# Tuning a nanobody against a DUF2185 protein

The starting design is a 114-residue nanobody, modelled against a DUF2185 domain-containing protein from the PVC group of bacteria. Nothing here comes from experiment: every structure and outcome is a computed prediction.

Target sequence, possibly one domain of the protein: MAIAPLKPDLPNPWPFDQPPNCAVFTTVHVMRQGKAITHIFHDEDDHGWQFHYPGAKTTSDLMIVALKEIYFHDPTVIEVADLLPGWKAVRSNVGAPWKREKNEPDSPQSTLSQS

Starting nanobody: DVQLQESGGGLVQAGGSLRLSCAASGSIDSFFLMGWWRQAPGKEREFVARIVSGEPPFLADSVKGRFTISIDSAENTLALQMNRLKPEDTAVYYCFAVDSRVYWGQGTQVTVSS

Predicted structure:
């Protein structure tokens, strides 16, 4: 194994709300097949993260990796490291701008509150 | 501001080899990681390979066993050795480097004729 003369540390400060070793979801399409990450979800319930390329997904396509491995694979994800829990970020390809959207729950009626 | 410059692209017959280089305007030891993405005409940019201090190089499945990513310490460059090239390897190859920001090169064209 060649040891690269690159900087040995992760970015400081680390830009995500979860630590670099946090387990996150992605797919074999992203990690092995070179597909760009185009859909990022920041889950409201556990503040977890998911990193996807669109397409058919089955249980066998899912991967769990450390969050830092996502950064090593596609560092442009740090552009949305401040994505709020309950939101998603979508782009057309790597290098394109992200569009942030709130994940709508099953019940948009909560947003029509007559409170 | 960091600038990245790729070189070594060109036209090659299928089965041939090319070596790409990526030079930074400063020392490459200022980066946490470097790597390559590529984009064929009309297709999405796709990951090719990355190198990170203290870890083995990582390559996409489609290029494993054919491509090698390395640091050329004598030249202070990132290199991509591409062997047994196929027409589907035809693309613009972009170097990237990361410190607190992501930097991209302008790309170098690789064309593999059948």
């Amino acid at each position: 194994m060649a040891i690269a003369p690159l900087k040995p540390d992760l970015p400081n400060p680390w830009p995500f709300d979860q630590p670099p070793n946090c387990a996150v979801f992605t797919t074999v399409h992203v990690m092995r097949q070179g597909k760009a990450i185009t859909h990022i979800f920041h889950d409201e319930d556990d503040h977890g993260w998911q990193f996807h390329y669109p397409g058919a997904k089955t249980t066998s396509d899912l991967m769990i990796v450390a969050l830092k491995e996502i950064y090593f694979h596609d560092p442009t994800v740090i552009e949305v490291a401040d994505l709020l829990p309950g939101w998603k970020a979508v782009r057309s390809n790597v290098g394109a701008p992200w569009k942030r959207e709130k994940n709508e729950p099953d019940s948009p009626q909560s947003t029509l509150s007559q409170s | 501001d960091v600038q990245l410059q790729e070189s070594g692209g060109g036209l090659v017959q299928a089965g041939g080899s090319l070596r790409l280089s990526c030079a930074a305007s400063g020392s490459i030891d200022s980066f946490f990681l470097m790597g390559w993405w590529r984009q064929a005409p009309g297709k999405e940019r796709e990951f090719v390979a990355r190198i990170v201090s203290g870890e083995p190089p990582f390559l996409a499945d489609s290029v494993k066993g054919r491509f090698t990513i390395s640091i050329d310490s004598a030249e202070n460059t990132l290199a991509l050795q591409m062997n047994r090239l196929k027409p589907e390897d035809t693309a613009v190859y972009y170097c990237f480097a990361v410190d607190s920001r992501v930097y991209w090169g302008q790309g170098t064209q690789v064309t593999v004729s059948s």

Numbering runs sequentially along each chain, without an antibody scheme. The nanobody's CDR1 lies along the target's N-terminal loop, from L6 to P11. Its L33 and parts of CDR2 and CDR3 cover a helical patch around target Y71, F72 and P75, and its R50 forms a salt bridge with target E69. The framework joins in too, with W37 against target A36, D74 and V94.

All mutations are in the nanobody. Each mutant is compared with the parent sequence, meaning the best design up to that point.

## CDR1, CDR2 and their surroundings

What happens with F32->H/S53->M/E55->A?

Result: The mutant scores below the parent sequence. F32 lies along target K7, D9, L10 and P11, whereas histidine keeps only D9 of these and turns to hydrogen-bond with target Y71. M53 gives up serine's hydrogen bond to the target L6 backbone, and A55 leaves target F72. The pose shifts and the nanobody's F31 loses its backbone bond with target K7, so a looser hold on the loop is a likely cause.

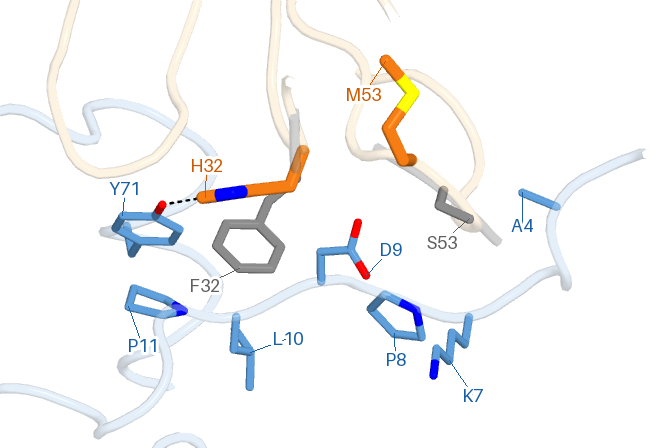
F32->H and S53->M near target K7 to P11 and Y71, with old side chains gray, new ones orange and target residues blue. Only one of the repeated predictions is pictured each time, with dashes for its possible hydrogen bonds; the text counts only contacts that most of the models share.

How does I28->L/S30->D/E55->G fare?

Result: It falls far below the parent sequence, and no reliable binding pose emerges. I28 and S30 only graze the target loop, while E55 rests against target F72. The mutations may disturb the shape of the CDRs, but their effects cannot be separated.

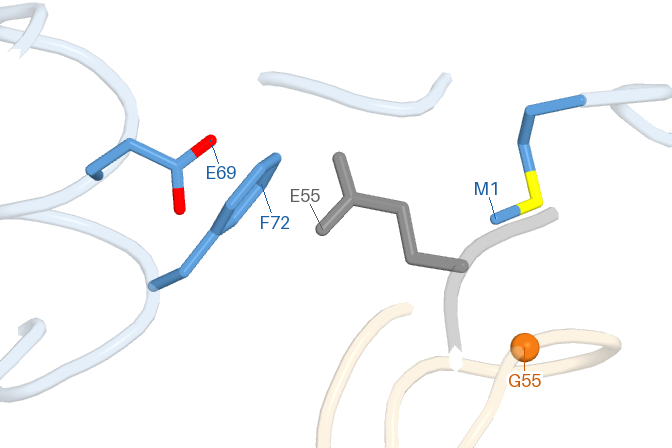
E55->G with target M1, E69 and F72.

What about D29->E/P56->M/V102->M?

Result: This one scores below the parent sequence. E29 gains a backbone hydrogen bond with target K7, position 56 stays clear of the target, and M102 covers target P75 and T76 as valine does. The nanobody's S53 also reaches target P8. These contacts do not explain the drop.

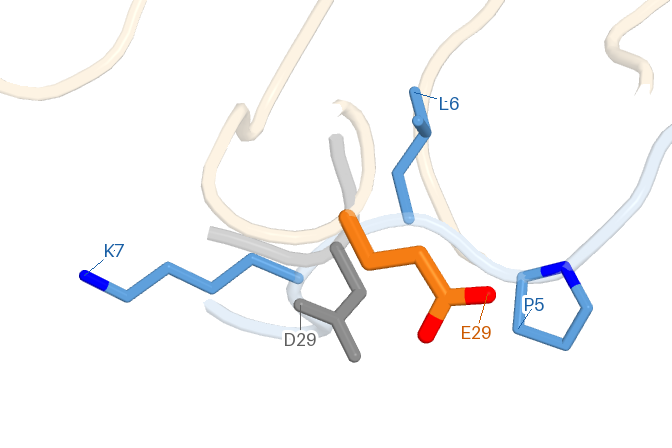
D29->E beside target P5, L6 and K7.

What does P56->F do alone?

Result: The score lands far below that of the parent sequence. P56 has no consistent contact with the target, yet with phenylalanine the complex cannot be modelled with confidence. A bulky ring may be hard to accommodate in this part of CDR2.

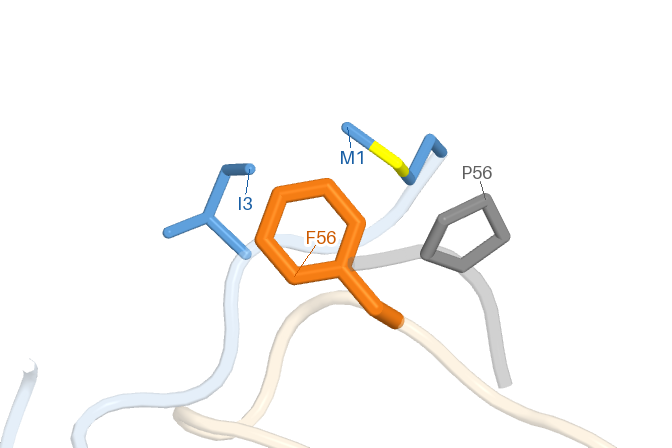
P56->F, laid onto the earlier design's pose, with target M1 and I3.

How does the shorter acid in E55->D compare?

Result: It scores level with the parent sequence. Aspartate still puts a negative charge near target E69 but no longer reaches target F72, and the nanobody's R50 lets go of target H73. Neither lost contact seems essential.

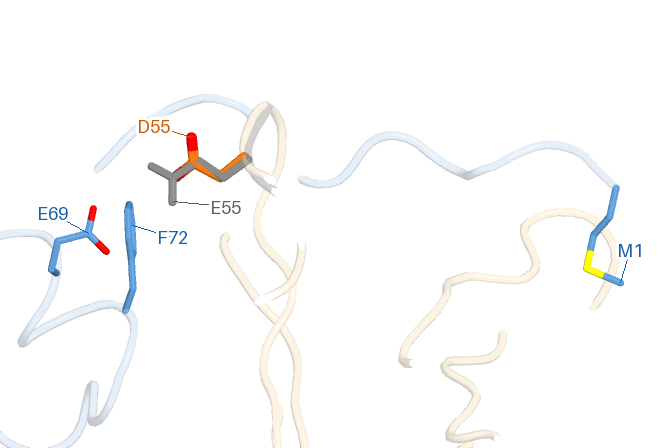
E55->D alongside target M1, E69 and F72.

Where does L33->M/P56->V/V98->L land?

Result: Far below the parent sequence, with no trustworthy pose. L33 sits against target Y71 and F72, and V98 against target Y71 and P75. Lengthening both could crowd this patch, although V56 may also be responsible.

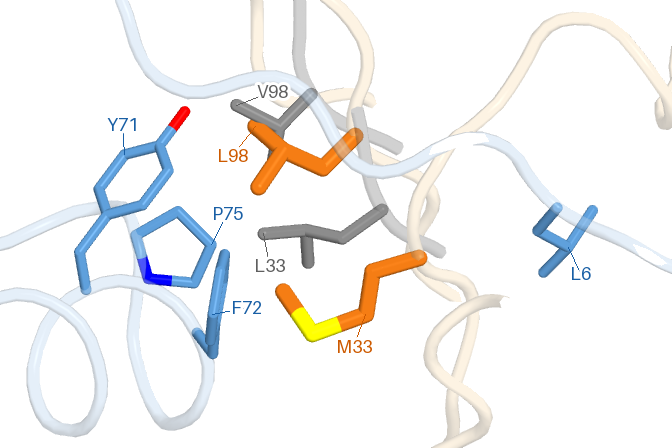
L33->M and V98->L near target L6, Y71, F72 and P75.

What comes of adding a hydroxyl with F32->Y?

Result: The score is essentially unchanged. Tyrosine covers target K7, D9, L10 and P11 just as phenylalanine does, suggesting that the ring is what counts. Elsewhere the nanobody's W104 meets target T76, and its R50 loses target H73. The starting design remains the parent sequence.

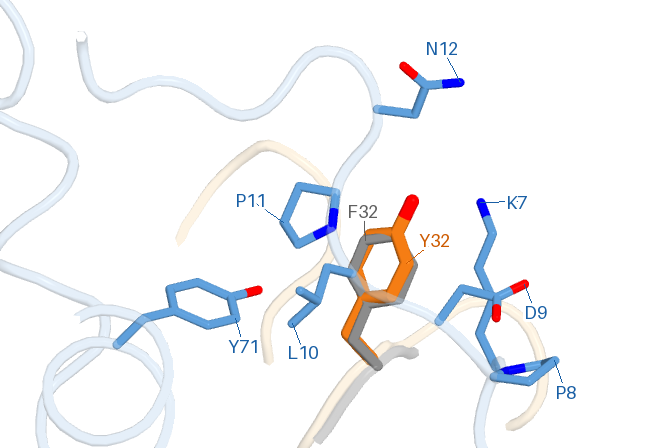
F32->Y along target K7 to N12, with Y71.

And D29->S/F32->Y/G54->E?

Result: This mutant scores above the parent sequence and replaces it. Where D29 only skims the loop, S29 makes a backbone hydrogen bond with target K7. Y32 keeps the ring contacts, E54 brushes target P8, and the nanobody's R50 again leaves target H73. Since F32->Y alone is neutral, the gain probably involves position 29 or 54. The new bond is no guarantee, though, as the lower-scoring E29 mutant has it too.

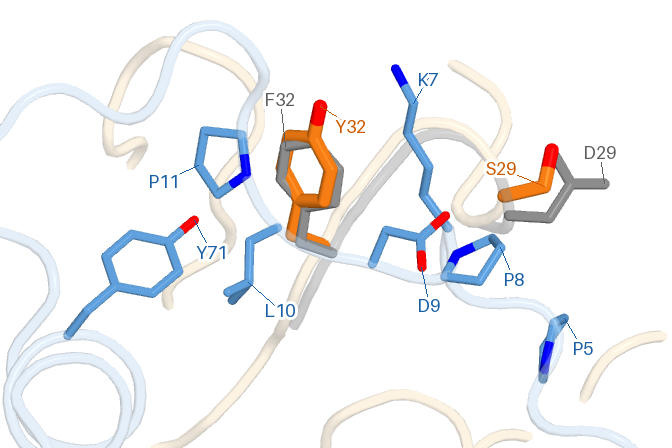
F32->Y and D29->S by target P5, K7 to P11 and Y71.

## Around target Y71, F72 and P75

What is the effect of L33->I/E55->D/P56->S?

Result: It comes in above the parent sequence, and all three mutations carry forward. I33 touches target Y71, F72 and P75, as leucine does in the parent sequence. D55 drops target F72, and S56 stays off the target. The nanobody's I51 and S73 newly meet target A4 and P5, respectively. E55->D was neutral earlier, so isoleucine's branching or serine's flexibility may improve the fit, but neither is isolated.

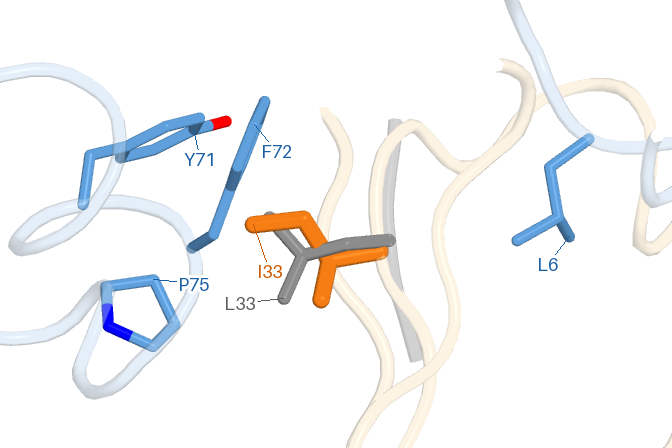
L33->I among target L6, Y71, F72 and P75.

How is an aromatic ring received in I33->Y?

Result: The mutant scores far below the parent sequence and yields no dependable pose. Isoleucine nestles against target Y71, F72 and P75, a space probably too tight for tyrosine and poorly suited to its hydroxyl.

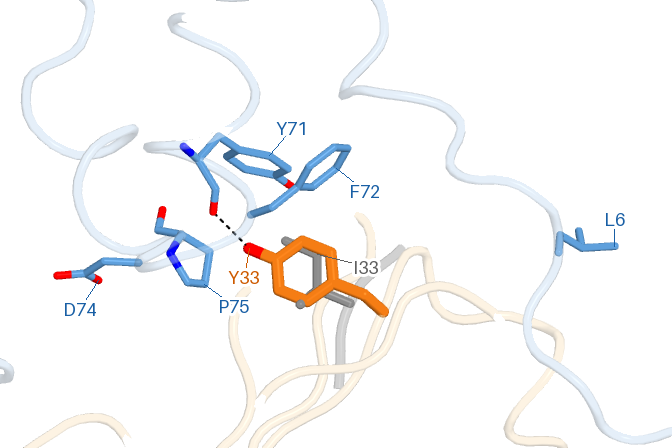
I33->Y with target L6, Y71, F72, D74 and P75.

What does trimming CDR3 with V98->A do?

Result: It scores above the parent sequence and takes its place. Alanine keeps valine's contact with target P75 but releases target Y71, which now forms a hydrogen bond involving the backbone with the nanobody's D99. The contact between nanobody I51 and target A4 disappears. The smaller side chain plausibly lets CDR3 settle closer, trading a nonpolar contact for a well-placed polar one.

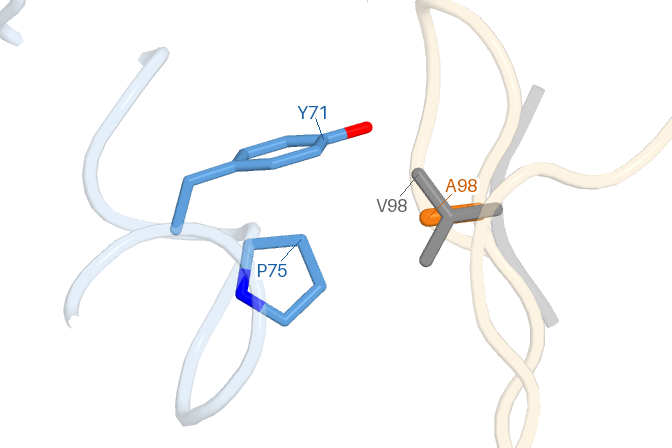
V98->A next to target Y71 and P75.

How about R50->N/F58->D/V102->P?

Result: The score drops far below that of the parent sequence. N50 hydrogen-bonds to the target F72 backbone but cannot replace arginine's salt bridge with target E69. D58 loses phenylalanine's contact with target M31, and P102 keeps target T76 but not P75. The nanobody's Y32 picks up target Y71. Any of the losses could matter, and removing a positive charge while adding an acid seems unhelpful near E69.

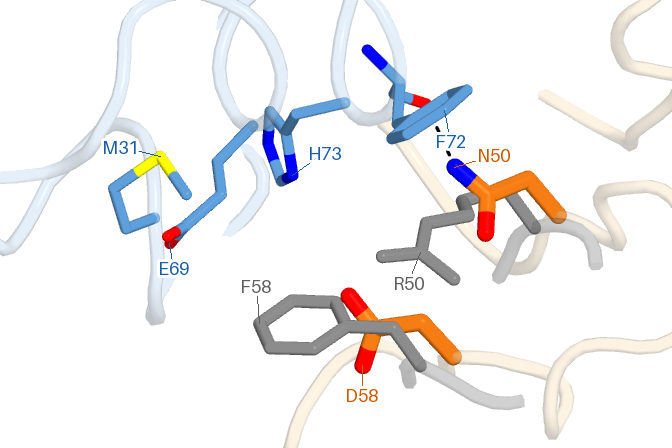
R50->N and F58->D with target M31, E69, F72 and H73.

## The L6 to P11 loop and the neighbouring helix

What follows from F31->E/Y32->V/E54->K?

Result: This mutant sits far below the parent sequence. By now the parent's Y32 both lines the loop and hydrogen-bonds to the target L10 backbone, while valine makes no lasting contact. The pose shifts, and nanobody positions 29 and 31 lose their backbone bonds with target K7. K54 removes a like-charge pairing with target D9 but finds no partner. Losing the ring is a plausible, unproven cause.

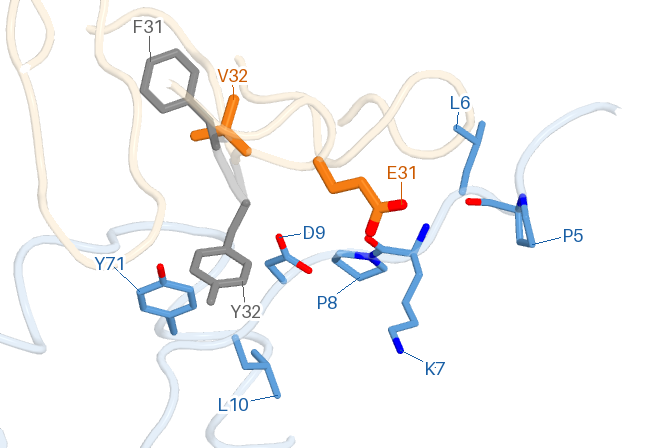
Y32->V and F31->E near target P5 to L10 and Y71.

How does S29->L/Y32->D/D99->L compare?

Result: It scores far below the parent sequence. D32 replaces the broad ring contact with a negative charge against target D9, where repulsion is expected. L29 rests on target A4 instead of bonding with K7, and the nanobody's F31 loses its K7 bond as well. L99 only grazes target Y71, without the hydrogen bond. Both the loop and the helix appear less well held.

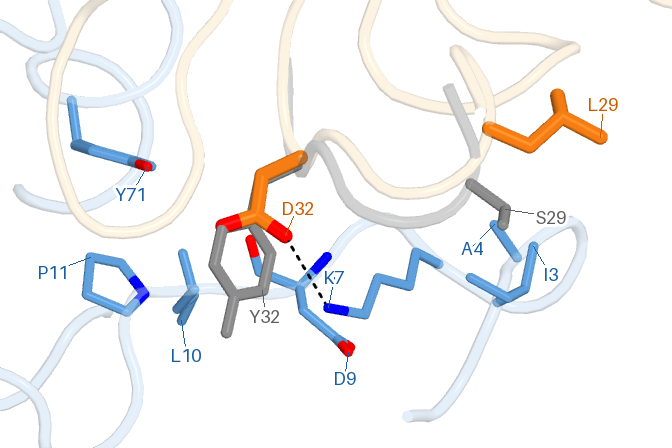
Y32->D and S29->L with target A4, K7, D9, L10 and P11.

What if the hydroxyl comes off, in Y32->F?

Result: The two designs score about the same, and the parent sequence keeps Y32. Phenylalanine lacks the hydrogen bond to the target L10 backbone but still covers target K7, D9, L10 and P11. Once more the ring appears to matter and the hydroxyl to be optional.

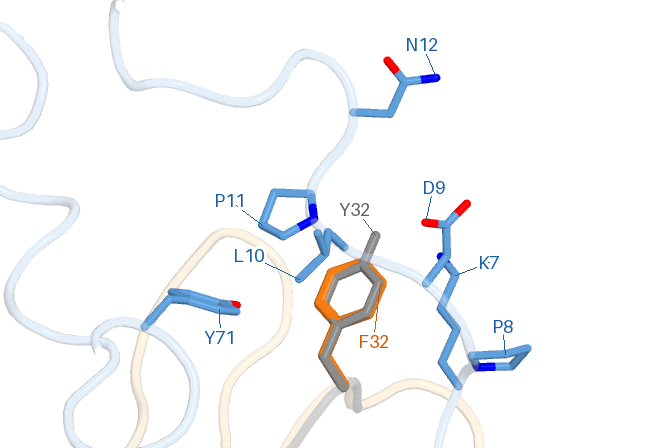
Y32->F along target K7 to N12, with Y71.

What does F31->Q/S53->V/D55->N bring?

Result: A score far below that of the parent sequence. V53 touches target P5 and P8 but has no hydroxyl to bond with the target L6 backbone. Q31 drifts off the target, and nanobody positions 29 and 31 both lose their bonds with target K7. The nanobody's M34 and I71 also leave target L6. N55 removes the like charge near target E69, but any benefit is apparently outweighed.

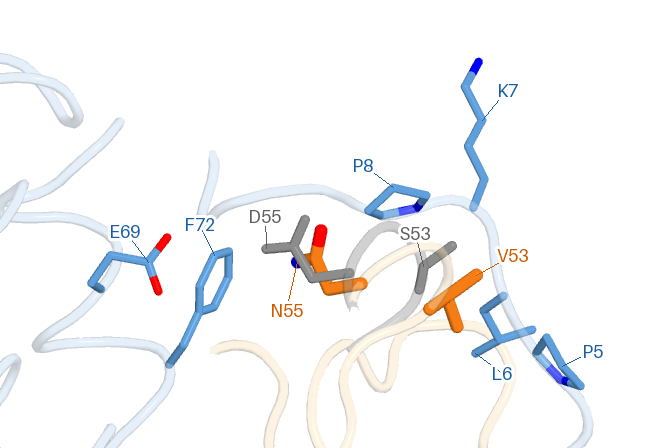
S53->V and D55->N near target P5 to P8, E69 and F72.

What happens when I33->L/E54->G/A98->V restores three starting residues?

Result: The mutant scores far below the parent sequence. L33 keeps target Y71 and F72 but misses P75, and G54 is out of contact. V98 returns to target Y71, and the nanobody's D99 loses its hydrogen bond there. That mirrors the effect of V98->A, though the other reversals may add to the drop.

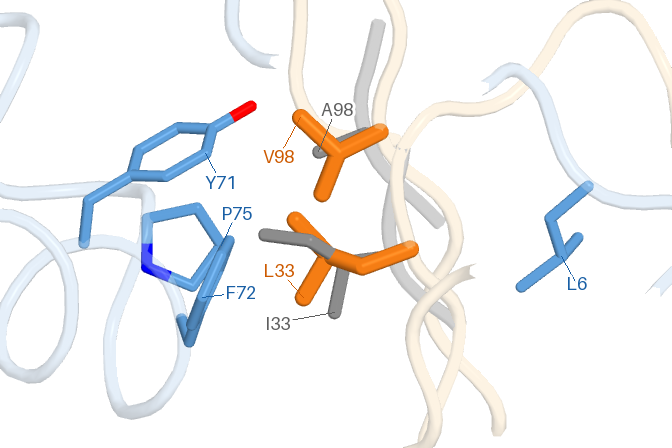
I33->L and A98->V with target L6, Y71, F72 and P75.

## The whole interface

The best design is the one completed by V98->A, carrying D29->S/F32->Y/L33->I/G54->E/E55->D/P56->S/V98->A. It scores far above the starting design, and its interface is predicted with confidence.

Final nanobody: DVQLQESGGGLVQAGGSLRLSCAASGSISSFYIMGWWRQAPGKEREFVARIVSEDSPFLADSVKGRFTISIDSAENTLALQMNRLKPEDTAVYYCFAADSRVYWGQGTQVTVSS

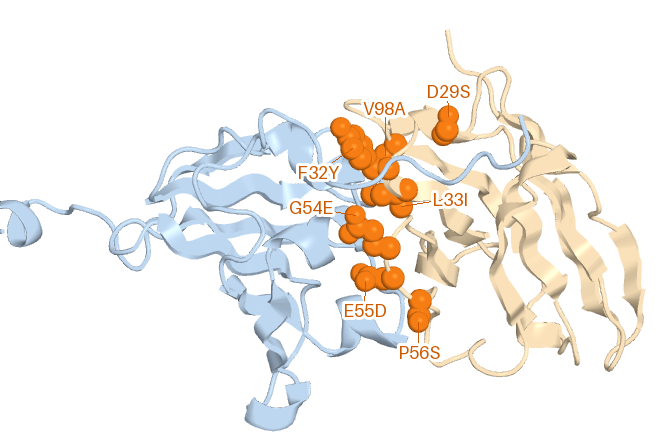
The final complex, with the target pale blue, the nanobody pale orange and side chains that differ from the start as orange spheres.

Along the target's N-terminal loop, the predictions favor an aromatic ring at nanobody position 32, either tyrosine or phenylalanine. They also favor keeping the backbone bonds from S29 and F31 to target K7, and the bond from S53 to target L6. Mutants that lose the ring or these bonds score lower, though always with several mutations at once.

At target Y71, F72 and P75, they favor compact nonpolar side chains: isoleucine at nanobody position 33 and alanine at 98, leaving room for D99 to bond with target Y71. The nanobody's R50, paired with target E69, and its F58, against target M31, look worth keeping. Framework residues W37, F47 and D61 also carry the modelled interface but are never varied.

The clearest things to avoid are tyrosine at nanobody position 33 and phenylalanine at 56, and an acid at 32 facing target D9 also looks unfavorable. Nearby like charges are not always a problem, however: the best design keeps E54 close to target D9 and D55 close to target E69.